The target is a YkvA family protein from Sulfurimonas sp., or possibly one domain of it: MSTNPPNVEKISELSHTYNAQQTAAAMPSYQKKSWFSDFKLLYEMISEKKFQLQSTTMLSVGGALAYVVLPTDVVPDFIPLMGWVDDALVLKIVMDSAKGEINRFRQFKVNGIL

The starting binder is a nanobody, numbered sequentially along its chain: QVQLQESGGGLVQAGGSLKLSCTASGLTSSIVAMGWFRQIARKKREFVASIIRVDDRTNYLDSVKGRFIISRDDAKNTLYLQMNSLKPEDTAVYYCAAATIVDLFSEAGQFAYWGQGTQVTVSS

In silico complex, binder last:
Amino acid sequence: MSTNPPNVEKISELSHTYNAQQTAAAMPSYQKKSWFSDFKLLYEMISEKKFQLQSTTMLSVGGALAYVVLPTDVVPDFIPLMGWVDDALVLKIVMDSAKGEINRFRQFKVNGIL
Amino acid sequence: QVQLQESGGGLVQAGGSLKLSCTASGLTSSIVAMGWFRQIARKKREFVASIIRVDDRTNYLDSVKGRFIISRDDAKNTLYLQMNSLKPEDTAVYYCAAATIVDLFSEAGQFAYWGQGTQVTVSS
């Protein structure tokens, strides 16, 4: 019998609101944002069925993408009370936390998927 | 999985300075944010300062802004609070707190790890 760490269940609530179609539809509106390339990379990574992610990375990436896309009145209930948390910071935190898997994904893309 | 230990509290005269330290151990690479909170007697614990690991972005309680400086040393896994121009109303138990990537997106929206606290007493 396996047990889930308590914090994984809380992350999955925000990640449960992640919707790939909604995220793809919103993406053109972000093209001029300084963080757009990071957003797009995370979307590609979570959407790639041939690339295995650790579950905590999948949940945190899904949570970050949902945070950016969801209306402000939905999202604030899920973000910790650490002061300033905006779209750029959320993406930067997740990019840094998952940089090992992101580096592997960049190599996965180069090594002959397409 | 993260343990926090504060030090540096004590008695100081008004106008004086203290520097608090908080050493983190355990799964410290999972920490994305750290902060200081304080509890004045018979009041709820209040936020004092925070720092985000990835870019050292800081936030401060308005009443301490300009007097307190939060900083960290990643190599030593240590968080600091330099407290200057101390006032009697700064008297409190000061707590170190940490959040991991899991806690960042949690519904509770809170720091999950806490130290035991260190007493700071500012005499008039």

Every structure and outcome here comes from prediction, and no affinity has been measured.

## Ser106Ala

Does the binder need the hydroxyl of Ser106, a CDR3 residue that only brushes the target's Lys10 and Phe78? Ser106Ala is predicted to be neutral, and the starting design remains the running best. Alanine grazes target Lys10 and Ile11, so neither side chain seems to contribute much in this pose.

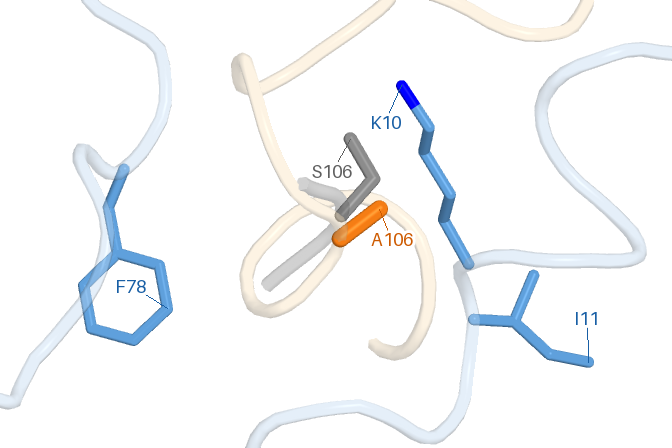
Ser106Ala near target Lys10, Ile11 and Phe78, with the old side chain gray, the new one orange and target residues blue. These views use one predicted model apiece and draw its polar contacts as dashes; the description keeps to bonds found in a majority of the models.

## Asp55Trp

Asp55 in CDR2 lightly touches target Leu89 and Lys92, so what happens with Asp55Trp? The result is a large predicted loss, and the edit is dropped. The variant has no reliable binding pose. The bulky ring may not fit, and it also removes a negative charge near the lysine.

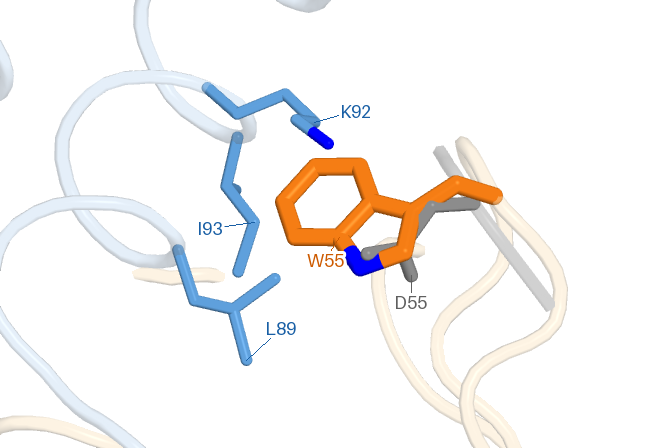
Asp55Trp overlaid on the earlier pose, with target Leu89, Lys92 and Ile93.

## Asn59Asp/Asp103Arg/Gly109Leu

Asn59 in CDR2 rests on target Gly83 and Trp84, while in CDR3 Asp103 grazes target Asn7 and Gly109 skims target Ile79, Pro80 and Leu81. How does Asn59Asp/Asp103Arg/Gly109Leu fare? It is predicted to destabilize the complex severely and is discarded. No dependable pose emerges, and the charge changes cannot be separated from the added bulk.

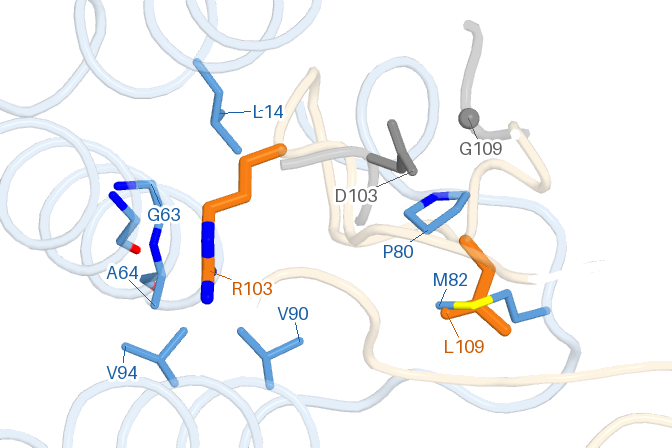
Gly109Leu and Asp103Arg overlaid on the earlier pose, with target residues including Leu14, Pro80 and Met82.

## Ala99Met

Ala99 in CDR3 has no consistent contact with the target, so what does the longer side chain of Ala99Met do? It is predicted to stabilize the complex and becomes the running best. Met99 reaches target Met82, and as the pose shifts, binder Asn59 also meets that residue while binder Leu104 leaves it. The flexible, nonpolar chain probably fills space that alanine left empty.

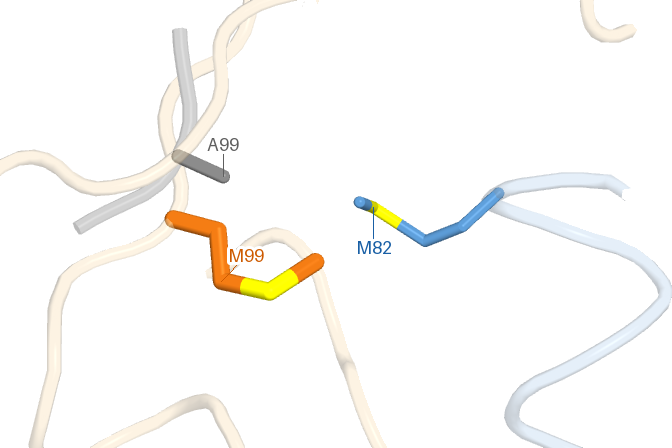
Ala99Met with target Met82.

## Val102Leu/Phe105Ile/Gln110Asn

In CDR3, Phe105 lies against target Ser60, Gly63, Ala64, Val90 and Val94, while Val102 grazes target Thr56 and Gln110 grazes target Leu81. What follows from Val102Leu/Phe105Ile/Gln110Asn? The variant comes out behind in the prediction and is not kept. In a shifted pose, Leu102 meets target Ile11, Asn110 has no stable partner, and Ile105 packs only against target Leu14 and Gly63. Losing the ring is a plausible cause, though this variant does not isolate it.

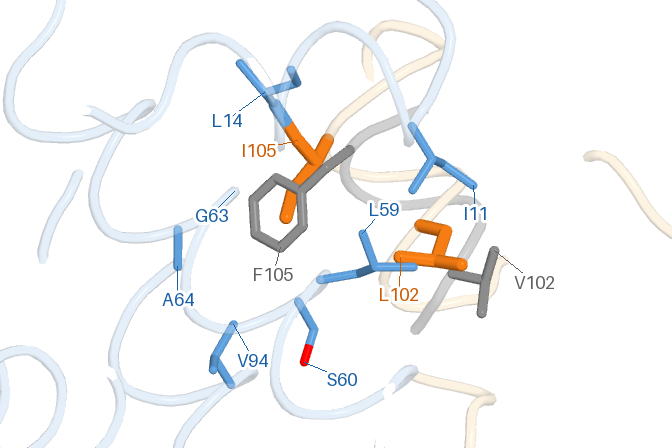
Phe105Ile and Val102Leu, with target residues including Ile11, Leu14, Gly63 and Val94.

## Glu107Arg

Glu107 in CDR3 has no steady partner in the running best, so does reversing its charge with Glu107Arg matter? The edit is predicted to be neutral and is left out. The pose moves, but arginine finds no lasting contact either.

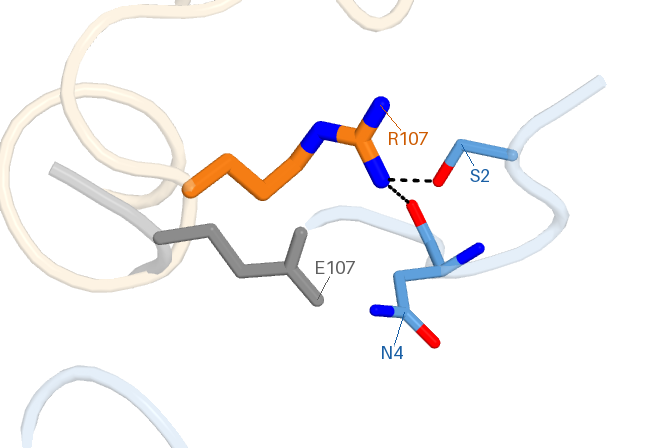
Glu107Arg with target Ser2 and Asn4.

## Ser106Ala/Ala108Gly/Phe111Val

In CDR3, Ser106 now brushes target Glu13, Ala108 brushes target Asp77 and Phe78, and Phe111 presses on target Leu81 and Met82. What comes of trimming them with Ser106Ala/Ala108Gly/Phe111Val? This is a predicted gain, and all three edits enter the running best.

Ala106 grazes target Lys10, Gly108 has no steady contact, and Val111 stays on target Leu81. The pose shifts: binder Ser50 packs against Leu81 and hydrogen-bonds to its backbone, and binder Asp55 forms a salt bridge with target Lys92. Binder Ile52 and Asn59 lose their packing on target Ile93 and Met82, respectively. Smaller side chains may let the binder settle differently, but no single edit can take the credit.

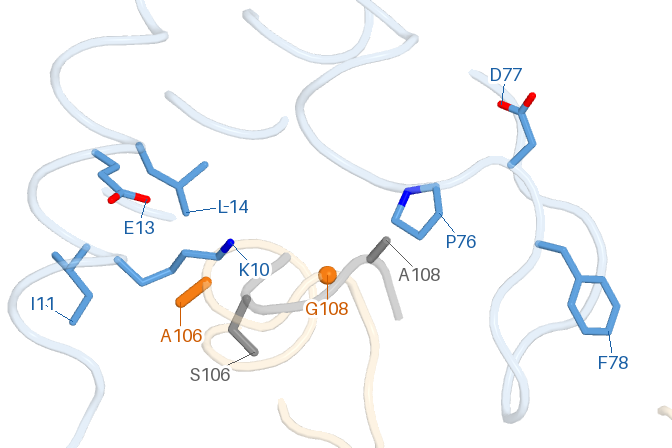
Ser106Ala and Ala108Gly, with target residues including Lys10, Glu13, Asp77 and Phe78.

## Ile101Met

Ile101 in CDR3 sits against target Ser60 and Ser97, so how does the unbranched chain of Ile101Met compare? It comes out far behind in the prediction and is dropped. Met101 lies on target Ile93 and Val94 instead, the pose shifts, and binder Arg53 loses its salt bridge to target Asp96. Isoleucine's compact, branched shape may help seat the loop, which new hydrophobic contacts apparently cannot replace.

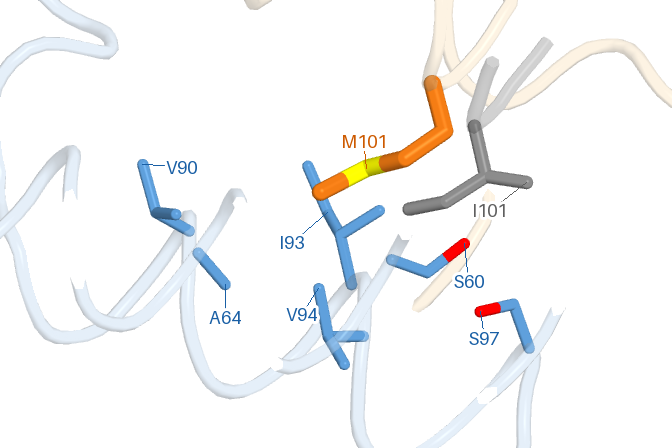
Ile101Met, with target residues including Ser60, Ile93, Val94 and Ser97.

## Val102Ile

Val102 in CDR3 now leans on target Thr56, so what does the extra carbon of Val102Ile change? The edit is predicted to be neutral, and valine stays. Isoleucine makes the same contact, as might be expected of another branched, nonpolar residue.

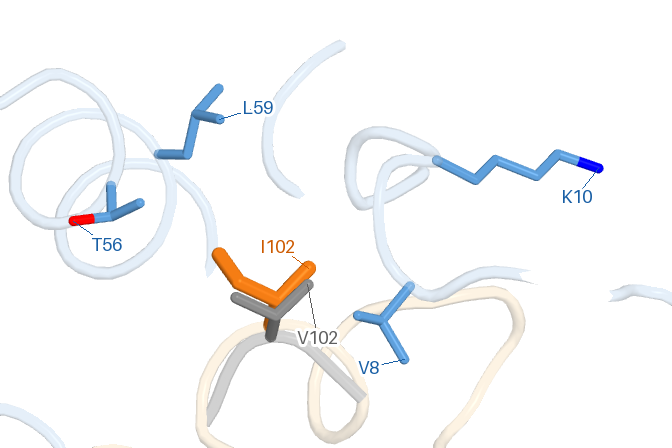
Val102Ile with target Val8, Lys10, Thr56 and Leu59.

## Arg53Thr

Arg53 in CDR2 forms a salt bridge with target Asp96, so what is the effect of Arg53Thr? The variant comes out about level in the prediction, and the running best is unchanged. Thr53 has no regular contact, which suggests that the bridge is worth little. Ion pairs often are, because they must compete with water.

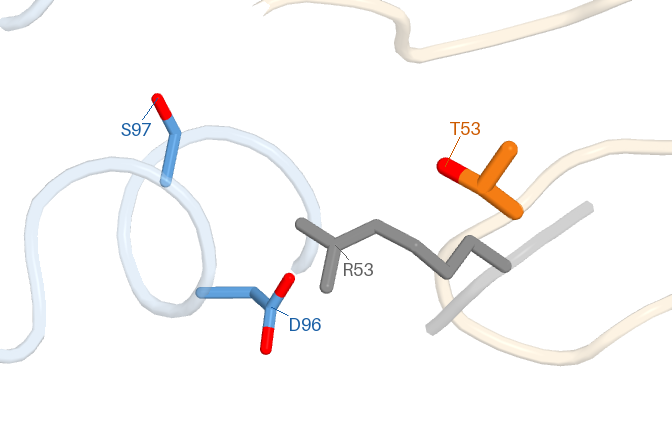
Arg53Thr with target Asp96 and Ser97.

## Arg53Asn/Val54His/Asp55Thr

In CDR2, Arg53 pairs with target Asp96, Asp55 pairs with target Lys92, and Val54 packs against both partners. How does Arg53Asn/Val54His/Asp55Thr perform? It is predicted to be strongly deleterious and is set aside, with no trustworthy pose. Since Arg53 was replaceable on its own, suspicion falls on positions 54 and 55, or on the combination.

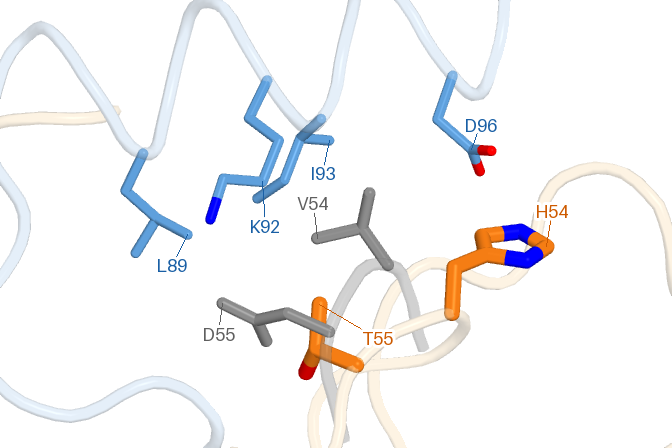
Val54His and Asp55Thr overlaid on the earlier pose, with target Leu89, Lys92, Ile93 and Asp96.

## Val102Thr

Val102Thr keeps the shape of the CDR3 side chain resting on target Thr56 but swaps a methyl for a hydroxyl, so does polarity matter here? The edit brings a large predicted loss and is not adopted. No reliable pose is found. Given that isoleucine was tolerated, the position seems to need a nonpolar surface.

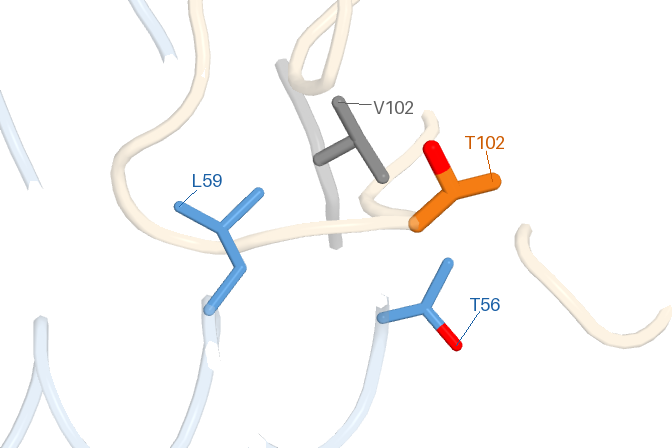
Val102Thr overlaid on the earlier pose, with target Thr56 and Leu59.

## Glu107Arg in the current background

With CDR3 trimmed, Glu107 lightly touches target Lys10, so what does Glu107Arg do now? It is predicted to be beneficial and joins the running best. Arg107 only grazes target Ser12, so the contacts do not explain the gain. Removing a negative charge from the vicinity of target Glu13 might help, but the earlier neutral result shows that any benefit depends on the rest of the design.

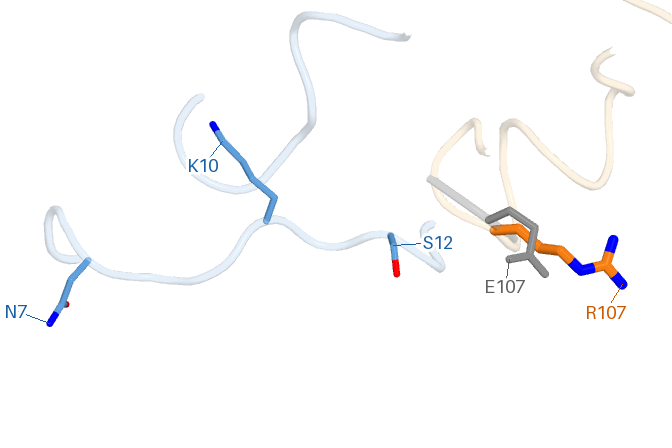
Glu107Arg with target Asn7, Lys10 and Ser12.

## Ala33Tyr

Ala33 in CDR1 lies against target Leu81, so what happens when Ala33Tyr puts a ring there? The edit is predicted to destabilize the complex greatly, and alanine stays. Tyr33 packs against target Leu81 and Met82 and hydrogen-bonds to the Leu81 backbone. However, the pose shifts, binder Ser50 loses its packing on Leu81, and binder Met99 comes off target Ile79 and Met82. The ring probably crowds out its neighbours, and a new salt bridge from binder Arg57 to target Asp86 does not compensate.

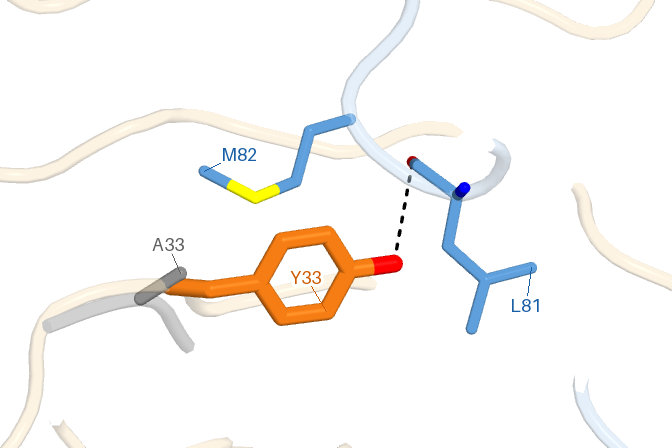
Ala33Tyr with target Leu81 and Met82.

## Val32Thr

Val32 in CDR1 packs against target Ile93, so how does the similarly shaped Val32Thr compare? It comes out behind in the prediction and is dropped. Thr32 only skims Ile93, although binder Ile101 picks up contact with target Ile93 and Val94. A hydroxyl is probably a poor match for this hydrocarbon surface.

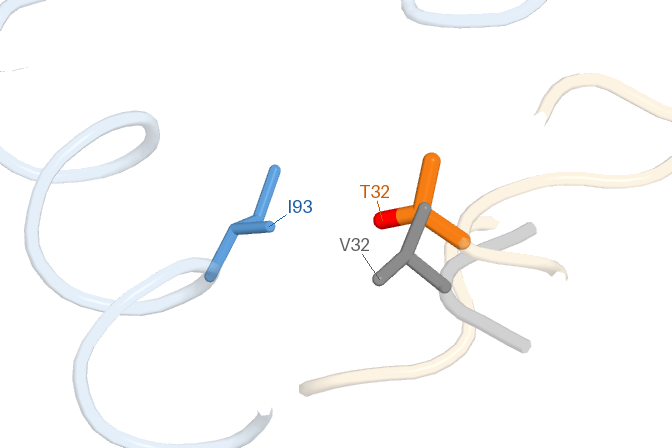
Val32Thr with target Ile93.

## Ala106Ser

Ala106 in CDR3 now rests on target Leu59, so what does restoring serine with Ala106Ser do? The outcome is a predicted loss, and alanine is retained. Ser106 merely brushes target Ser12 and Ser15, and the backbone hydrogen bond between binder Gly108 and target Ser12 disappears. The two residues were interchangeable in the starting design, so alanine's advantage probably depends on having Leu59 within reach.

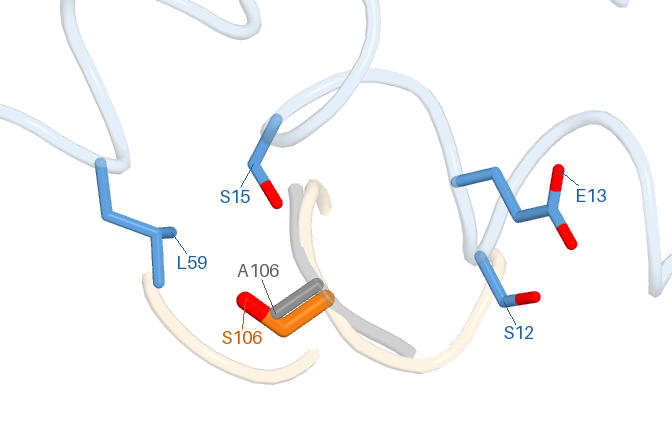
Ala106Ser with target Ser12, Glu13, Ser15 and Leu59.

## Gly35Ile/Ala97Leu/Gly109Ile

Gly35 in CDR1 and Ala97 in CDR3 graze target Leu81, while Gly109 in CDR3 grazes target Ile79 and Pro80. What does Gly35Ile/Ala97Leu/Gly109Ile do beside this nonpolar loop? It is predicted to be highly deleterious and is discarded. No dependable pose results. The added bulk may take up room the target loop needs or disturb the nanobody's fold, and the blame cannot be placed on one edit.

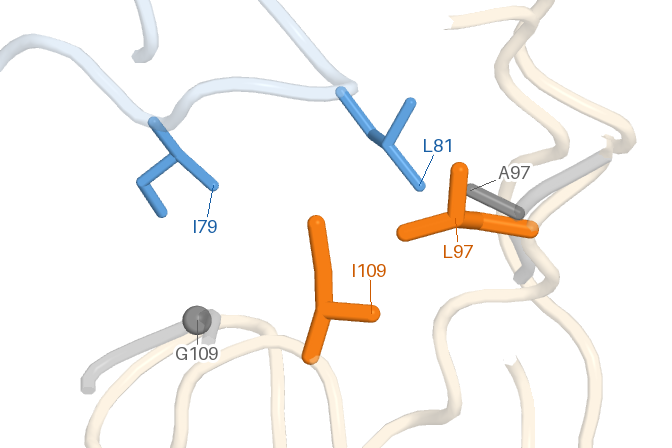
Gly109Ile and Ala97Leu overlaid on the earlier pose, with target Ile79 and Leu81.

## Phe105Ile

Phe105 in CDR3 packs against target Ser60, Gly63, Ala64, Val90 and Val94, and its backbone hydrogen-bonds to the backbone of target Leu14 and Ser15. What does Phe105Ile do alone? It produces a large predicted loss, so phenylalanine stays. Ile105 packs only against target Leu14 and Gly63, and the backbone bonds vanish, along with that from binder Gly108 to target Ser12. The broad ring appears to fill a hollow between helices and anchor the surrounding loop.

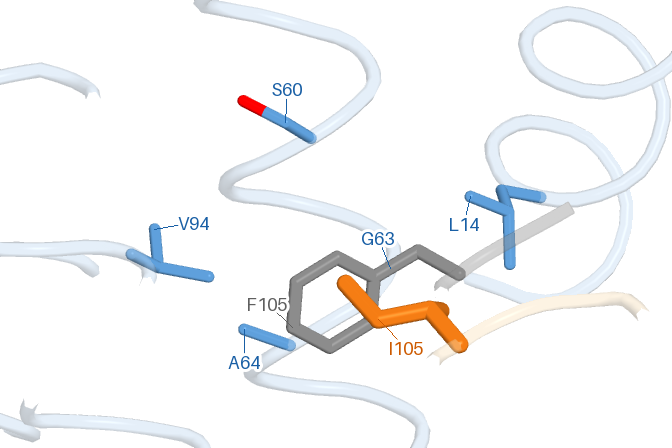
Phe105Ile, with the old binder overlaid on the new pose and target Leu14, Ser60, Gly63, Ala64 and Val94.

## Val54Asn

Val54 in CDR2 lies against target Lys92 and Asp96, so how does the polar Val54Asn do beside these charged residues? It comes out far behind in the prediction and is not kept. The variant has no reliable pose. Valine probably covers the hydrocarbon portions of those side chains, a role that suits an amide poorly.

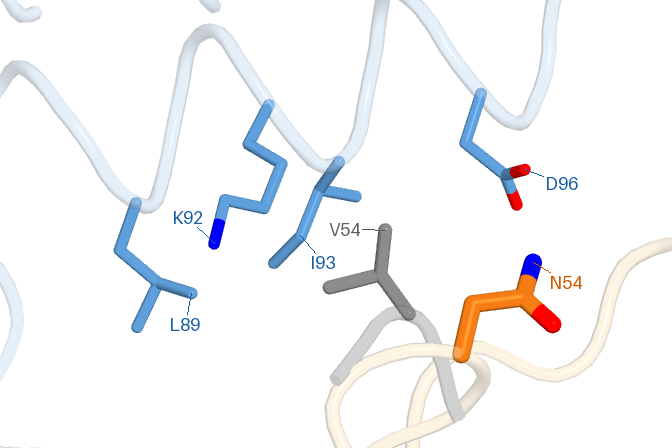
Val54Asn overlaid on the earlier pose, with target Leu89, Lys92, Ile93 and Asp96.

## The overall best design

The overall best carries Ala99Met/Ser106Ala/Glu107Arg/Ala108Gly/Phe111Val and comes out far ahead of the start, with a confidently predicted interface.

Its sequence is: QVQLQESGGGLVQAGGSLKLSCTASGLTSSIVAMGWFRQIARKKREFVASIIRVDDRTNYLDSVKGRFIISRDDAKNTLYLQMNSLKPEDTAVYYCAAMTIVDLFARGGQVAYWGQGTQVTVSS

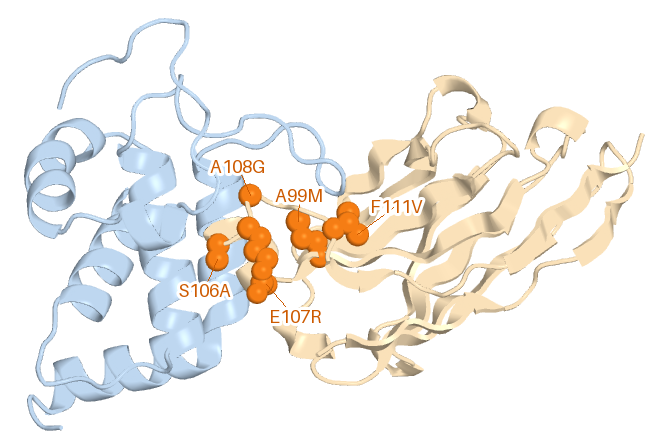
The final complex, with the target pale blue, the binder pale orange and side chains that differ from the start as orange spheres.

## What this target wants

Against the target's helices, the predictions favor closely fitted nonpolar side chains. The binder's aromatic Phe105 appears to be the anchor, among target Ser60, Gly63, Ala64, Val90 and Val94. Around it, the preferred binder residues are branched Ile101 on target Ser60, valine or isoleucine at 102, and Ala106 on target Leu59. Binder Val32 and Leu104 cover target Ile93, while binder Val54 lies on target Lys92 and Asp96.

At the target loop from Ile79 to Trp84, the predictions favor reach from binder Met99 and a small residue at binder position 33. Binder Ala33, Phe37, Ser50 and Val111 surround target Leu81, and binder Ser50, Asn59 and Arg57 hydrogen-bond to the loop's backbone.

Charge matters unevenly in the predictions. Binder Asp55 pairs with target Lys92 and seems worth keeping, Arg53 is replaceable, and Arg107 helps only in the later background. They disfavor polar replacements at binder positions 32, 54 and 102, serine at 106 in the final design, methionine at 101, isoleucine at 105, and large rings at 33 or 55. Both variants that added bulk at binder Gly109 also fell far behind, though each carried other edits.